Engineer: The target is the DUF4298 domain-containing protein from Bacteroidota, and the binder is a small helical minibinder. What are the starting sequences?

Target: MSKEKEILEIERIKESLEYHFDKYKEYKSDAKNASRKKDRDRASDNMVTHAKFIENELYNPLVNSTISNGGQFQFESFWRYVESDLPDYLSKIEALLDQQKSEEEEKKD

Binder: SEEEEESEKLEEMEEEEREMAEELERMDREIQEMAESGRFSEKEIDEAMKRLMEAKRALLIVALEILLAMAEEAQQ

Structure prediction before any mutation:
């Protein structure tokens, strides 16, 4: 795969991760703060859905749990680590992509 | 050379990712079988689910490391 196609794919993945992480955070807040239980439950489901999109983007096929009822606590416990690490990785990737775009433009000119 | 060293590092990381993903799939199948059999306590299933979640977190971190390494390689 050419470096240009590789860079475009890495950029697509980064943007997808950013989008789903933003949605994950939005729904996590709604799941905590919505006044109606049905709205909190829907937000929780949407939060989990976006977390699964992140998992799938990073490694397809990341396996969904086959046992969902007992997994919410464990999901939240371990996803806290991803929440703290993900922004740092995305920032580093963005910085490298920005540097690479500058270098590619210089070489082409 | 730096290019060969980075390429070898990336291949090693990708092999580790594949091994972790295979183990994750085995763990998921085992938990499904445990639940369907009815022979295991909720505590045993919860402990297995905890290990699965720890493995999923570890795989996600390795996948992020690989994405970063790919971006680093593309810079060259």
């Amino acid at each position: 795969m050419s470096k240009e196609k590789e860079i475009l794919e890495i950029e697509r993945i980064k943007e997808s991760l950013e989008y789903h992480f933003d949605k994950y955070k939005e729904y996590k807040s709604d799941a905590k703060n919505a006044s109606r239980k049905k709205d909190r439950d829907r937000a929780s489901d949407n939060m989990v859905t976006h977390a699964k999109f992140i998992e799938n983007e990073l490694y397809n096929p990341l396996v969904n749990s086959t046992i969902s009822n007992g997994g919410q606590f464990q999901f939240e416990s371990f996803w806290r680590y991803v929440e703290s690490d993900l922004p740092d990785y995305l920032s580093k990737i963005e910085a490298l992509l920005d540097q690479q775009k500058s270098e590619e433009e210089e070489k082409k000119d | 050379s730096e290019e060969e060293e980075e390429s070898e590092k990336l291949e090693e990381m990708e092999e580790e990712e594949r091994e972790m993903a295979e183990e994750l799939e085995r763990m998921d199948r085992e938990i499904q079988e445990m639940a369907e059999s009815g022979r295991f306590s909720e505590k045993e299933i919860d402990e297995a689910m905890k290990r699965l979640m720890e493995a999923k977190r570890a795989l996600l971190i390795v996948a992020l490391e690989i994405l970063l390494a790919m971006a680093e390689e593309a810079q060259q």

Analyst: All structures here are computed models, and whether a mutation raises, lowers or preserves binding is likewise a computed judgement, not a measurement.

Engineer: Start with D to F at position 28, L to F at position 60 and Q to M at position 75. Does this variant weaken or strengthen binding to the target?

Analyst: It strengthens it, by prediction, so all three mutations enter the baseline. On the binder's helix 1, D28 barely meets target S65 and T66, whereas F28 packs against G70 and F73. On helix 2, L60 touches target E55, L58 and L62; F60 reaches I54, L58, F78 and V82. Nearby, M75 swaps Q75's contact with target Q99 for I7 and L97, keeping L96. The likely reason is more nonpolar surface against a largely nonpolar site, but the pose also shifts, and the three can't be credited separately.

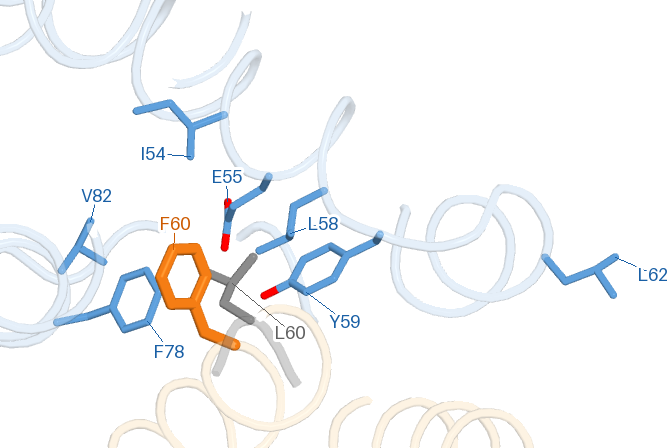
Close-up of L60F, with the old side chain gray, the new one orange and target residues including I54, L58, F78 and V82 blue. These views use one predicted model apiece and draw its polar contacts as dashes; the text follows the consensus of the predictions, so the two can differ.

Engineer: Now R to K at position 29, L to H at position 52 and F to I at position 60. Could you give me your verdict: a help, a hindrance, or neither for binding the target?

Analyst: A hindrance, and a large one in the predictions; the baseline stands. K29 on helix 1 and H52 on helix 2 have no steady target contact, and neither do the residues they replace. I60 still packs on target F78 and V82 and picks up Y59, but loses I54 and L58. Losing the aromatic ring probably costs packing there, though the other two mutations aren't ruled out.

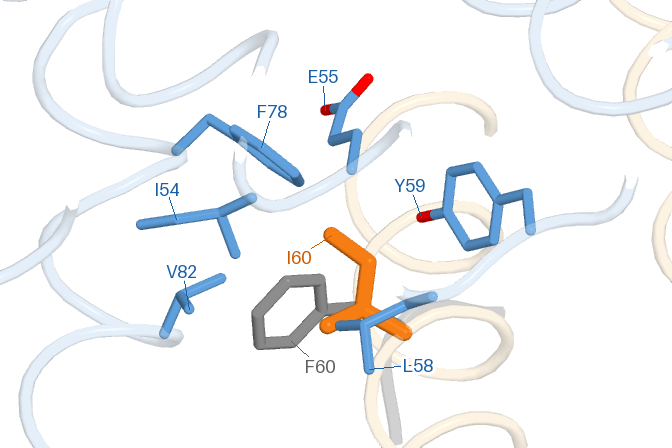
Close-up of F60I with target residues I54, L58, Y59, F78 and V82.

Engineer: Next, F to H at position 28, R to K at position 57 and A to E at position 71. Is this variant likely to hurt the interaction with the target?

Analyst: Yes, it likely hurts it badly, and the baseline is kept. The model doesn't settle on a trustworthy placement, so the new contacts can't be read. In the baseline, F28 packs on target G70 and F73, R57 packs on Y81 and pairs with D85, and the small A71 on helix 2 sits against I10. A charged E71 beside nonpolar I10 is a plausible problem, but nothing separates it from the other two.

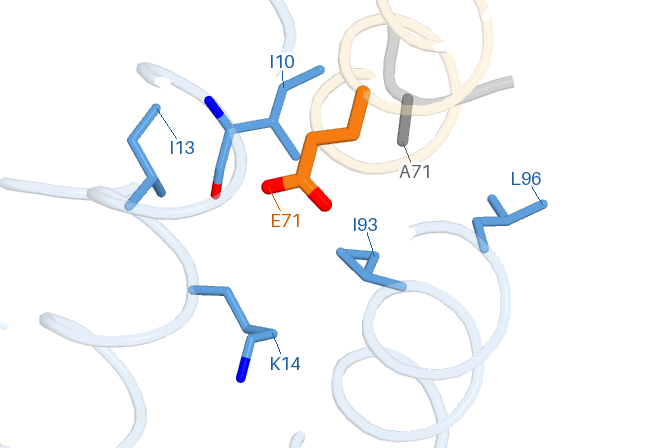
Close-up of A71E, laid onto the earlier design's pose, near target I10, I13, K14, I93 and L96.

Engineer: What about M to A at position 53 with L to K at position 59? Does this variant retain less affinity for the target than the baseline?

Analyst: Yes, far less is predicted, so neither mutation is kept. Both residues are on helix 2. M53 packs on target F78 and Y81, while A53 only grazes them. L59 packs on Y59 and I67; K59 instead hydrogen-bonds to the backbone of L58 and Y59. The pose moves too. Lost nonpolar contact at both positions is the likeliest reason, with the share of each unknown.

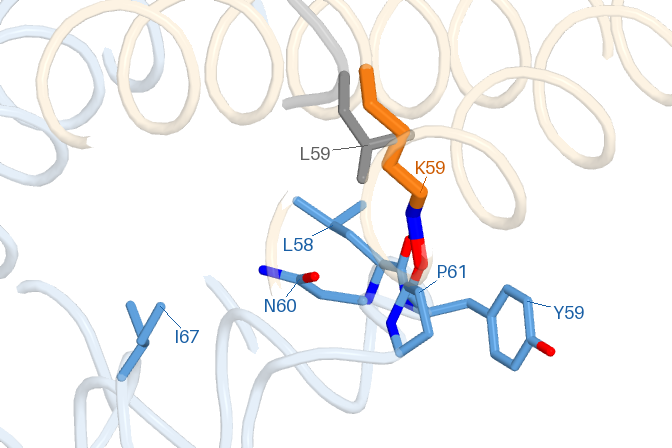
Close-up of L59K with target residues L58, Y59, N60, P61 and I67.

Engineer: If A to M at position 21, A to L at position 63 and L to E at position 64 went into the binder, would the complex with the target be more or less stable?

Analyst: Much less stable, according to the predictions, and the baseline doesn't change. Again no dependable pose emerges. Before the change, A21 on helix 1 packs on target V63 and T66, A63 on helix 2 on L58 and Y59, and L64 on L58, L86 and Y89. Two small residues grow while a nonpolar one gains a charge. Crowding and a charge in a greasy spot are both reasonable suspects, and this variant can't choose between them.

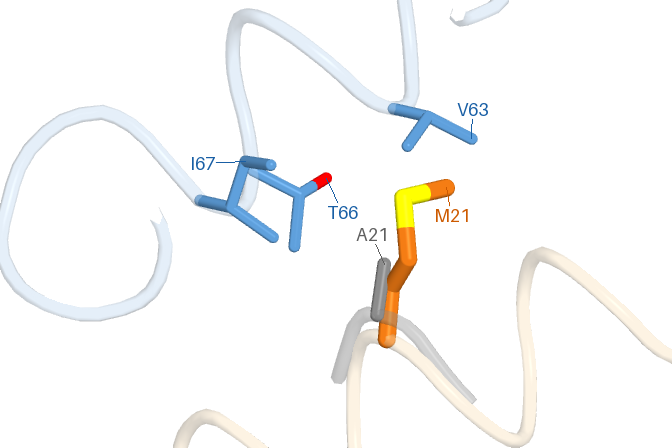
Close-up of A21M, laid onto the earlier design's pose, with target residues V63, T66 and I67.

Engineer: Consider E to R at position 17 and K to R at position 56. Does the pair raise, lower, or preserve binding to the target?

Analyst: It lowers predicted binding, so the baseline keeps E17 and K56. On helix 2, R56 preserves both the salt bridge with target E55 and the packing on F78. On helix 1, E17 packs on V63, but R17 makes only faint contact with L58 and Y59. The weaker contact at 17 is the more visible difference, although the two mutations aren't tested apart.

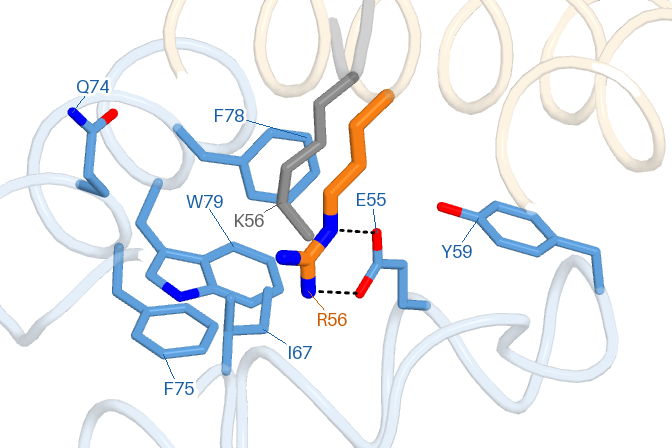
Close-up of K56R with target residues E55, Q74, F78 and W79 among those drawn.

Engineer: Try L to I at position 59 and M to L at position 75. Does this variant weaken or strengthen binding?

Analyst: It weakens it, by prediction, and the baseline holds. Along helix 2, I59 keeps target I67 but drops Y59. L75 keeps I7, L96 and L97 and adds Q100, so its contacts look no poorer than M75's. Binder A63 also loses L58. The reduced packing around 59 may explain the drop, but the contacts don't settle it.

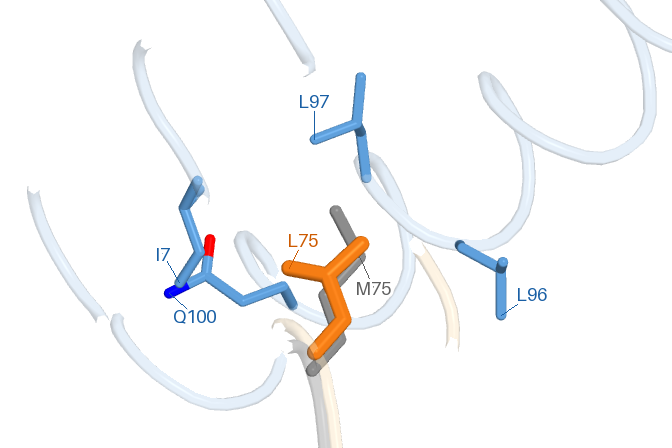
Close-up of M75L with target residues I7, L96, L97 and Q100.

Engineer: What's your verdict on E to Y at position 22, L to K at position 52 and M to A at position 70: a help, a hindrance, or neither?

Analyst: Neither, really; predicted binding is about the same, and the baseline isn't updated. Y22 on helix 1 packs on target T66, which E22 hardly meets. On helix 2, K52 comes lightly near Q74 where L52 has no steady contact, and A70 touches I10 as faintly as M70 does. These are edge contacts, so little probably depends on them in this combination.

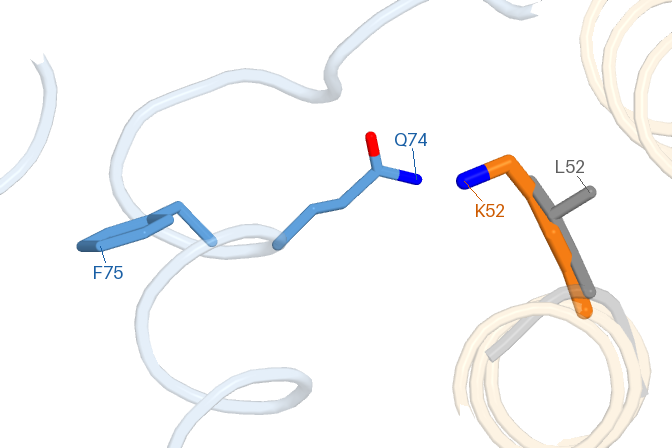
Close-up of L52K with target residues Q74 and F75.

Engineer: Could you tell me whether F to L at position 28, R to H at position 29 and K to I at position 56 are likely to hurt the interaction?

Analyst: Yes, they likely hurt it, so the baseline remains. L28 on helix 1 still packs on target G70 but loses F73. H29, like R29, has no steady contact. On helix 2, I56 keeps F78 and gains Q74, but can't form K56's salt bridge with E55. The lost aromatic contact and the lost charge pairing both fit the decline, and either could matter more.

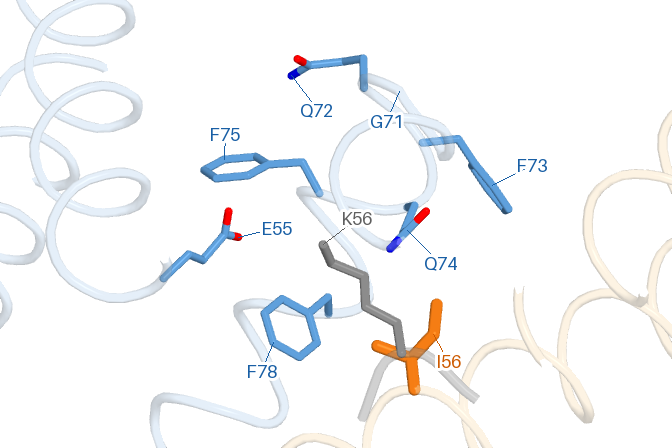
Close-up of K56I with target residues E55, Q74, F75 and F78 among those drawn.

Engineer: Take M to Q at position 53, R to K at position 57 and L to M at position 64. Does this variant retain less affinity than the baseline?

Analyst: Yes, much less is predicted, and none of the three is adopted. All are on helix 2. Q53 gives up M53's packing on target F78 and Y81 for a light touch on S77. K57 still packs on Y81 but loses the salt bridge with D85. M64 keeps all of L64's partners, L58, L86 and Y89. That points towards 53 and 57 rather than 64, without proving it.

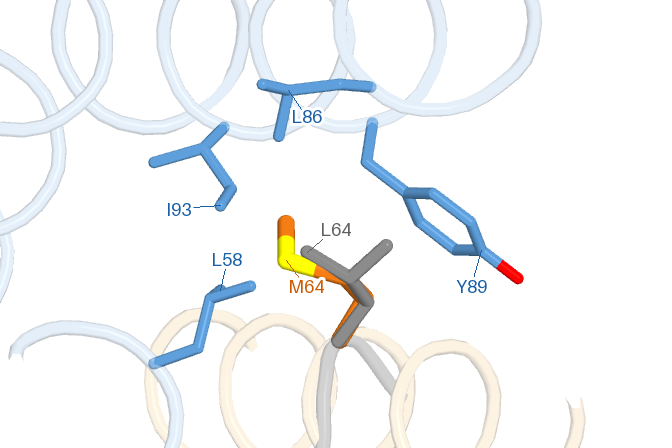
Close-up of L64M with target residues L58, L86, Y89 and I93.

Engineer: If L to F at position 59 and E to A at position 65 went in, would the complex be more or less stable?

Analyst: Far less stable in the predictions, so the baseline stays put. On helix 2, F59 trades target Y59 and I67 for N60 and V63, and the pose shifts. E65 hydrogen-bonds to Y89 and packs on it; A65 can do little more than brush it. The larger ring at 59 may fit poorly, and the polar contact at 65 is gone, but the blame can't be divided.

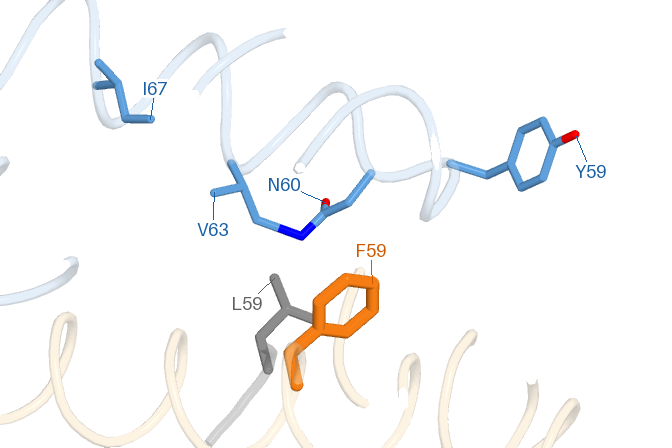
Close-up of L59F with target residues Y59, N60, V63 and I67.

Engineer: Consider A to H at position 21 and E to D at position 72. Do they raise, lower, or preserve binding?

Analyst: They preserve it, as far as the predictions show, and the baseline is unchanged. H21 on helix 1 leaves target V63 and T66, packs on Y59, N60 and L62, and hydrogen-bonds to the backbone of N60. D72 on helix 2 touches L96 as lightly as E72 does. With the pose shifting, contacts gained and lost elsewhere may roughly cancel.

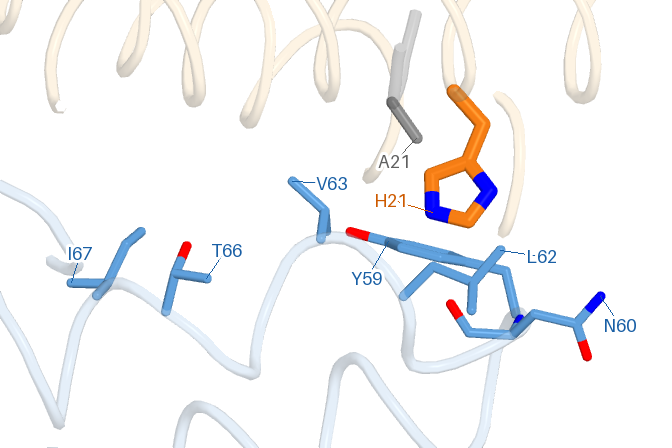
Close-up of A21H with target residues Y59, N60, L62, V63 and T66 among those drawn.

Engineer: Now E to Q at position 17, R to N at position 29 and L to R at position 67. Does this variant weaken or strengthen binding?

Analyst: Weakens it, by prediction; the baseline is retained. On helix 1, Q17 still packs on target V63, and N29 is as free of steady contact as R29. On helix 2, L67 packs on I13, L58 and I93. R67 loses I93 but hydrogen-bonds to the backbone of E57 and L58. A charged side chain in this nonpolar pocket is the likeliest cost, even with those new bonds.

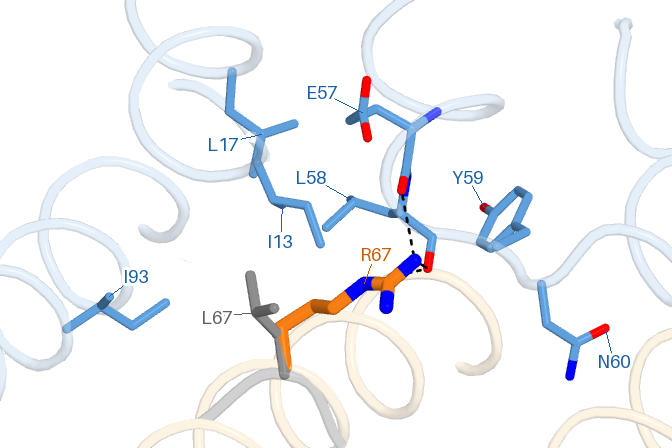
Close-up of L67R with target residues I13, E57, L58 and I93 among those drawn.

Engineer: And E to L at position 17 with A to K at position 74: a help, a hindrance, or neither?

Analyst: A hindrance, the predictions say, so both are set aside. L17 on helix 1 has no steady contact, whereas E17 packs on target V63. Near the end of helix 2, A74 lies lightly by K3, E6, I7 and I10; K74 packs on E6 and I10 and forms a salt bridge with E6. That new pairing evidently doesn't offset the losses, which include binder L67's contact with L58. The contacts don't say why.

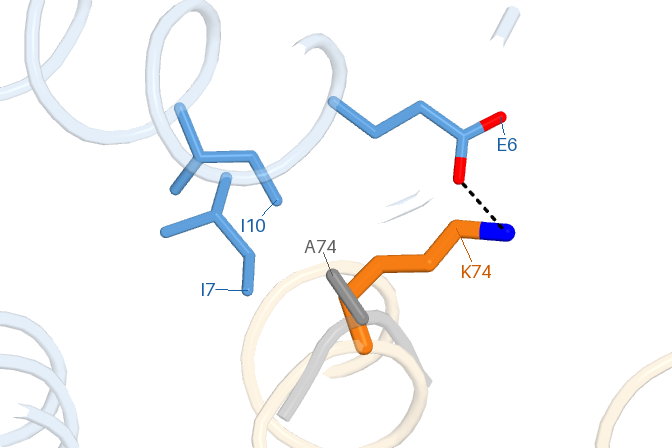
Close-up of A74K with target residues E6, I7 and I10.

Engineer: Is L to M at position 52 with L to A at position 59 likely to hurt the interaction with the target?

Analyst: Yes, it likely does, and the baseline carries on as before. Neither L52 nor M52 has a steady contact on helix 2. L59 packs on target Y59 and I67, but A59 reaches nothing steadily. The shortened side chain at 59 is therefore the probable cause, though M52 was changed alongside it.

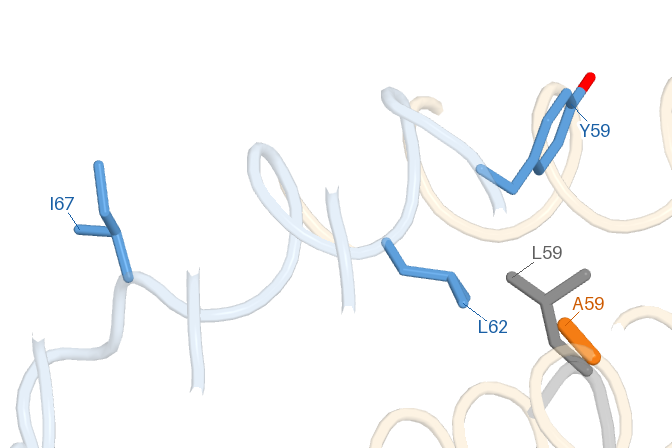
Close-up of L59A with target residues Y59, L62 and I67.

Engineer: Next, E to K at position 25, M to R at position 53 and A to P at position 63. Does this variant hold less affinity than the baseline?

Analyst: Yes, far less is expected, so the baseline is untouched. K25 on helix 1 makes only marginal contact, as E25 does. On helix 2, R53 loses M53's packing on target F78 and hardly meets Y81. P63 keeps L58 and Y59, but proline tends to disrupt a helix, and K56 loses its contacts with E55 and F78. Positions 53 and 63 both look costly, and they can't be separated.

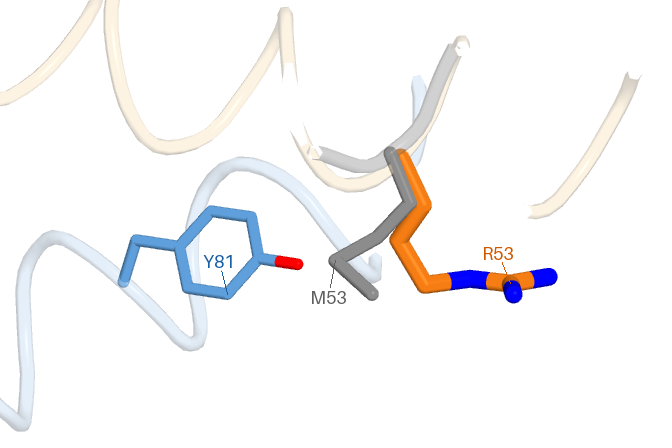
Close-up of M53R near target Y81, with the old binder laid onto the new pose.

Engineer: If E to F at position 17, M to K at position 49 and V to T at position 62 went in, would the complex be more or less stable?

Analyst: About equally stable, by prediction, and the baseline doesn't move. F17 on helix 1 packs broadly, on target Y59, L62, V63 and I67. On helix 2, K49 still packs on F73 and its backbone hydrogen-bonds to Q74, while position 62 has no steady contact either way. K56's salt bridge with E55 disappears, which may offset the gain at 17.

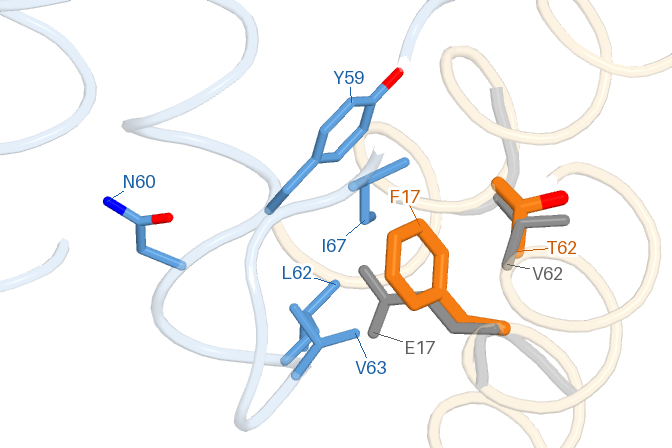
Close-up of E17F and V62T with target residues Y59, N60, L62, V63 and I67.

Engineer: Consider I to V at position 61 and M to R at position 70. Do they raise, lower, or preserve binding?

Analyst: They raise it, by prediction, and both join the baseline. On helix 2, V61 keeps I61's packing on target D85. M70 scarcely touches I10, while R70 forms a salt bridge with E6. Opposite charges meeting at the edge of the site is the likely reason. Binder M49 and L52 also gain packing on F78 as F60 loses it, so the credit isn't certain.

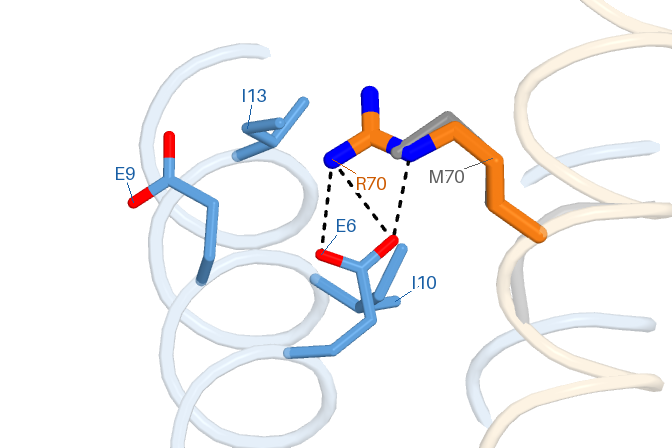
Close-up of M70R with target residues E6, E9, I10 and I13.

Engineer: So which design is the overall best, and how does it compare with the start?

Analyst: It's this latest baseline, carrying D28F, L60F, Q75M, I61V and M70R. It is predicted to bind far better than the starting design, and its modelled interface is confident.

Final binder: SEEEEESEKLEEMEEEEREMAEELERMFREIQEMAESGRFSEKEIDEAMKRLMEAKRALFVVALEILLARAEEAMQ

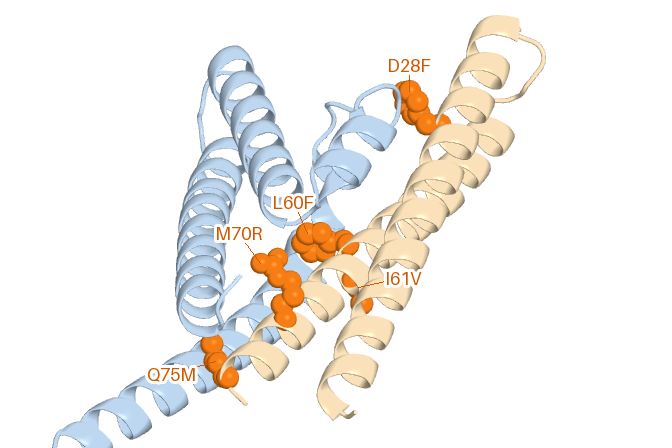
The whole final complex, with the target pale blue, the binder pale orange and the side chains that differ from the start shown as orange spheres.

Engineer: What does this target want from a binder?

Analyst: The predictions favor a nonpolar face on helix 2, framed by well-placed charges. At its centre, F60 meets target I54, L58, Y81, V82 and L86, and going back to an aliphatic side chain coincides with a large loss. M53 belongs against F78: alanine, glutamine and arginine all come with large losses, though never alone. Keep L59 too, since lysine, isoleucine, phenylalanine and alanine all accompany weaker predictions. L67 suits the I13, L58 and I93 pocket, where arginine looks unfavorable.

On helix 1, a phenylalanine at 28 suits target F73 better than histidine or leucine appear to, with other mutations present each time. At the far end of helix 2, M75 fits I7, L96 and L97.

For charge, R57 can pair with target D85, K56 with E55 and R70 with E6, while E65 can hydrogen-bond to Y89. A salt bridge alone isn't enough, as K74 shows. Avoid putting charge into the nonpolar centre, and be wary of enlarging A63 or placing proline there. Position 21 is less clear: histidine is tolerated, while methionine appears only in a variant that fails badly in the predictions. Positions 22, 52 and 72 offer little contact to build on, so the core deserves attention first.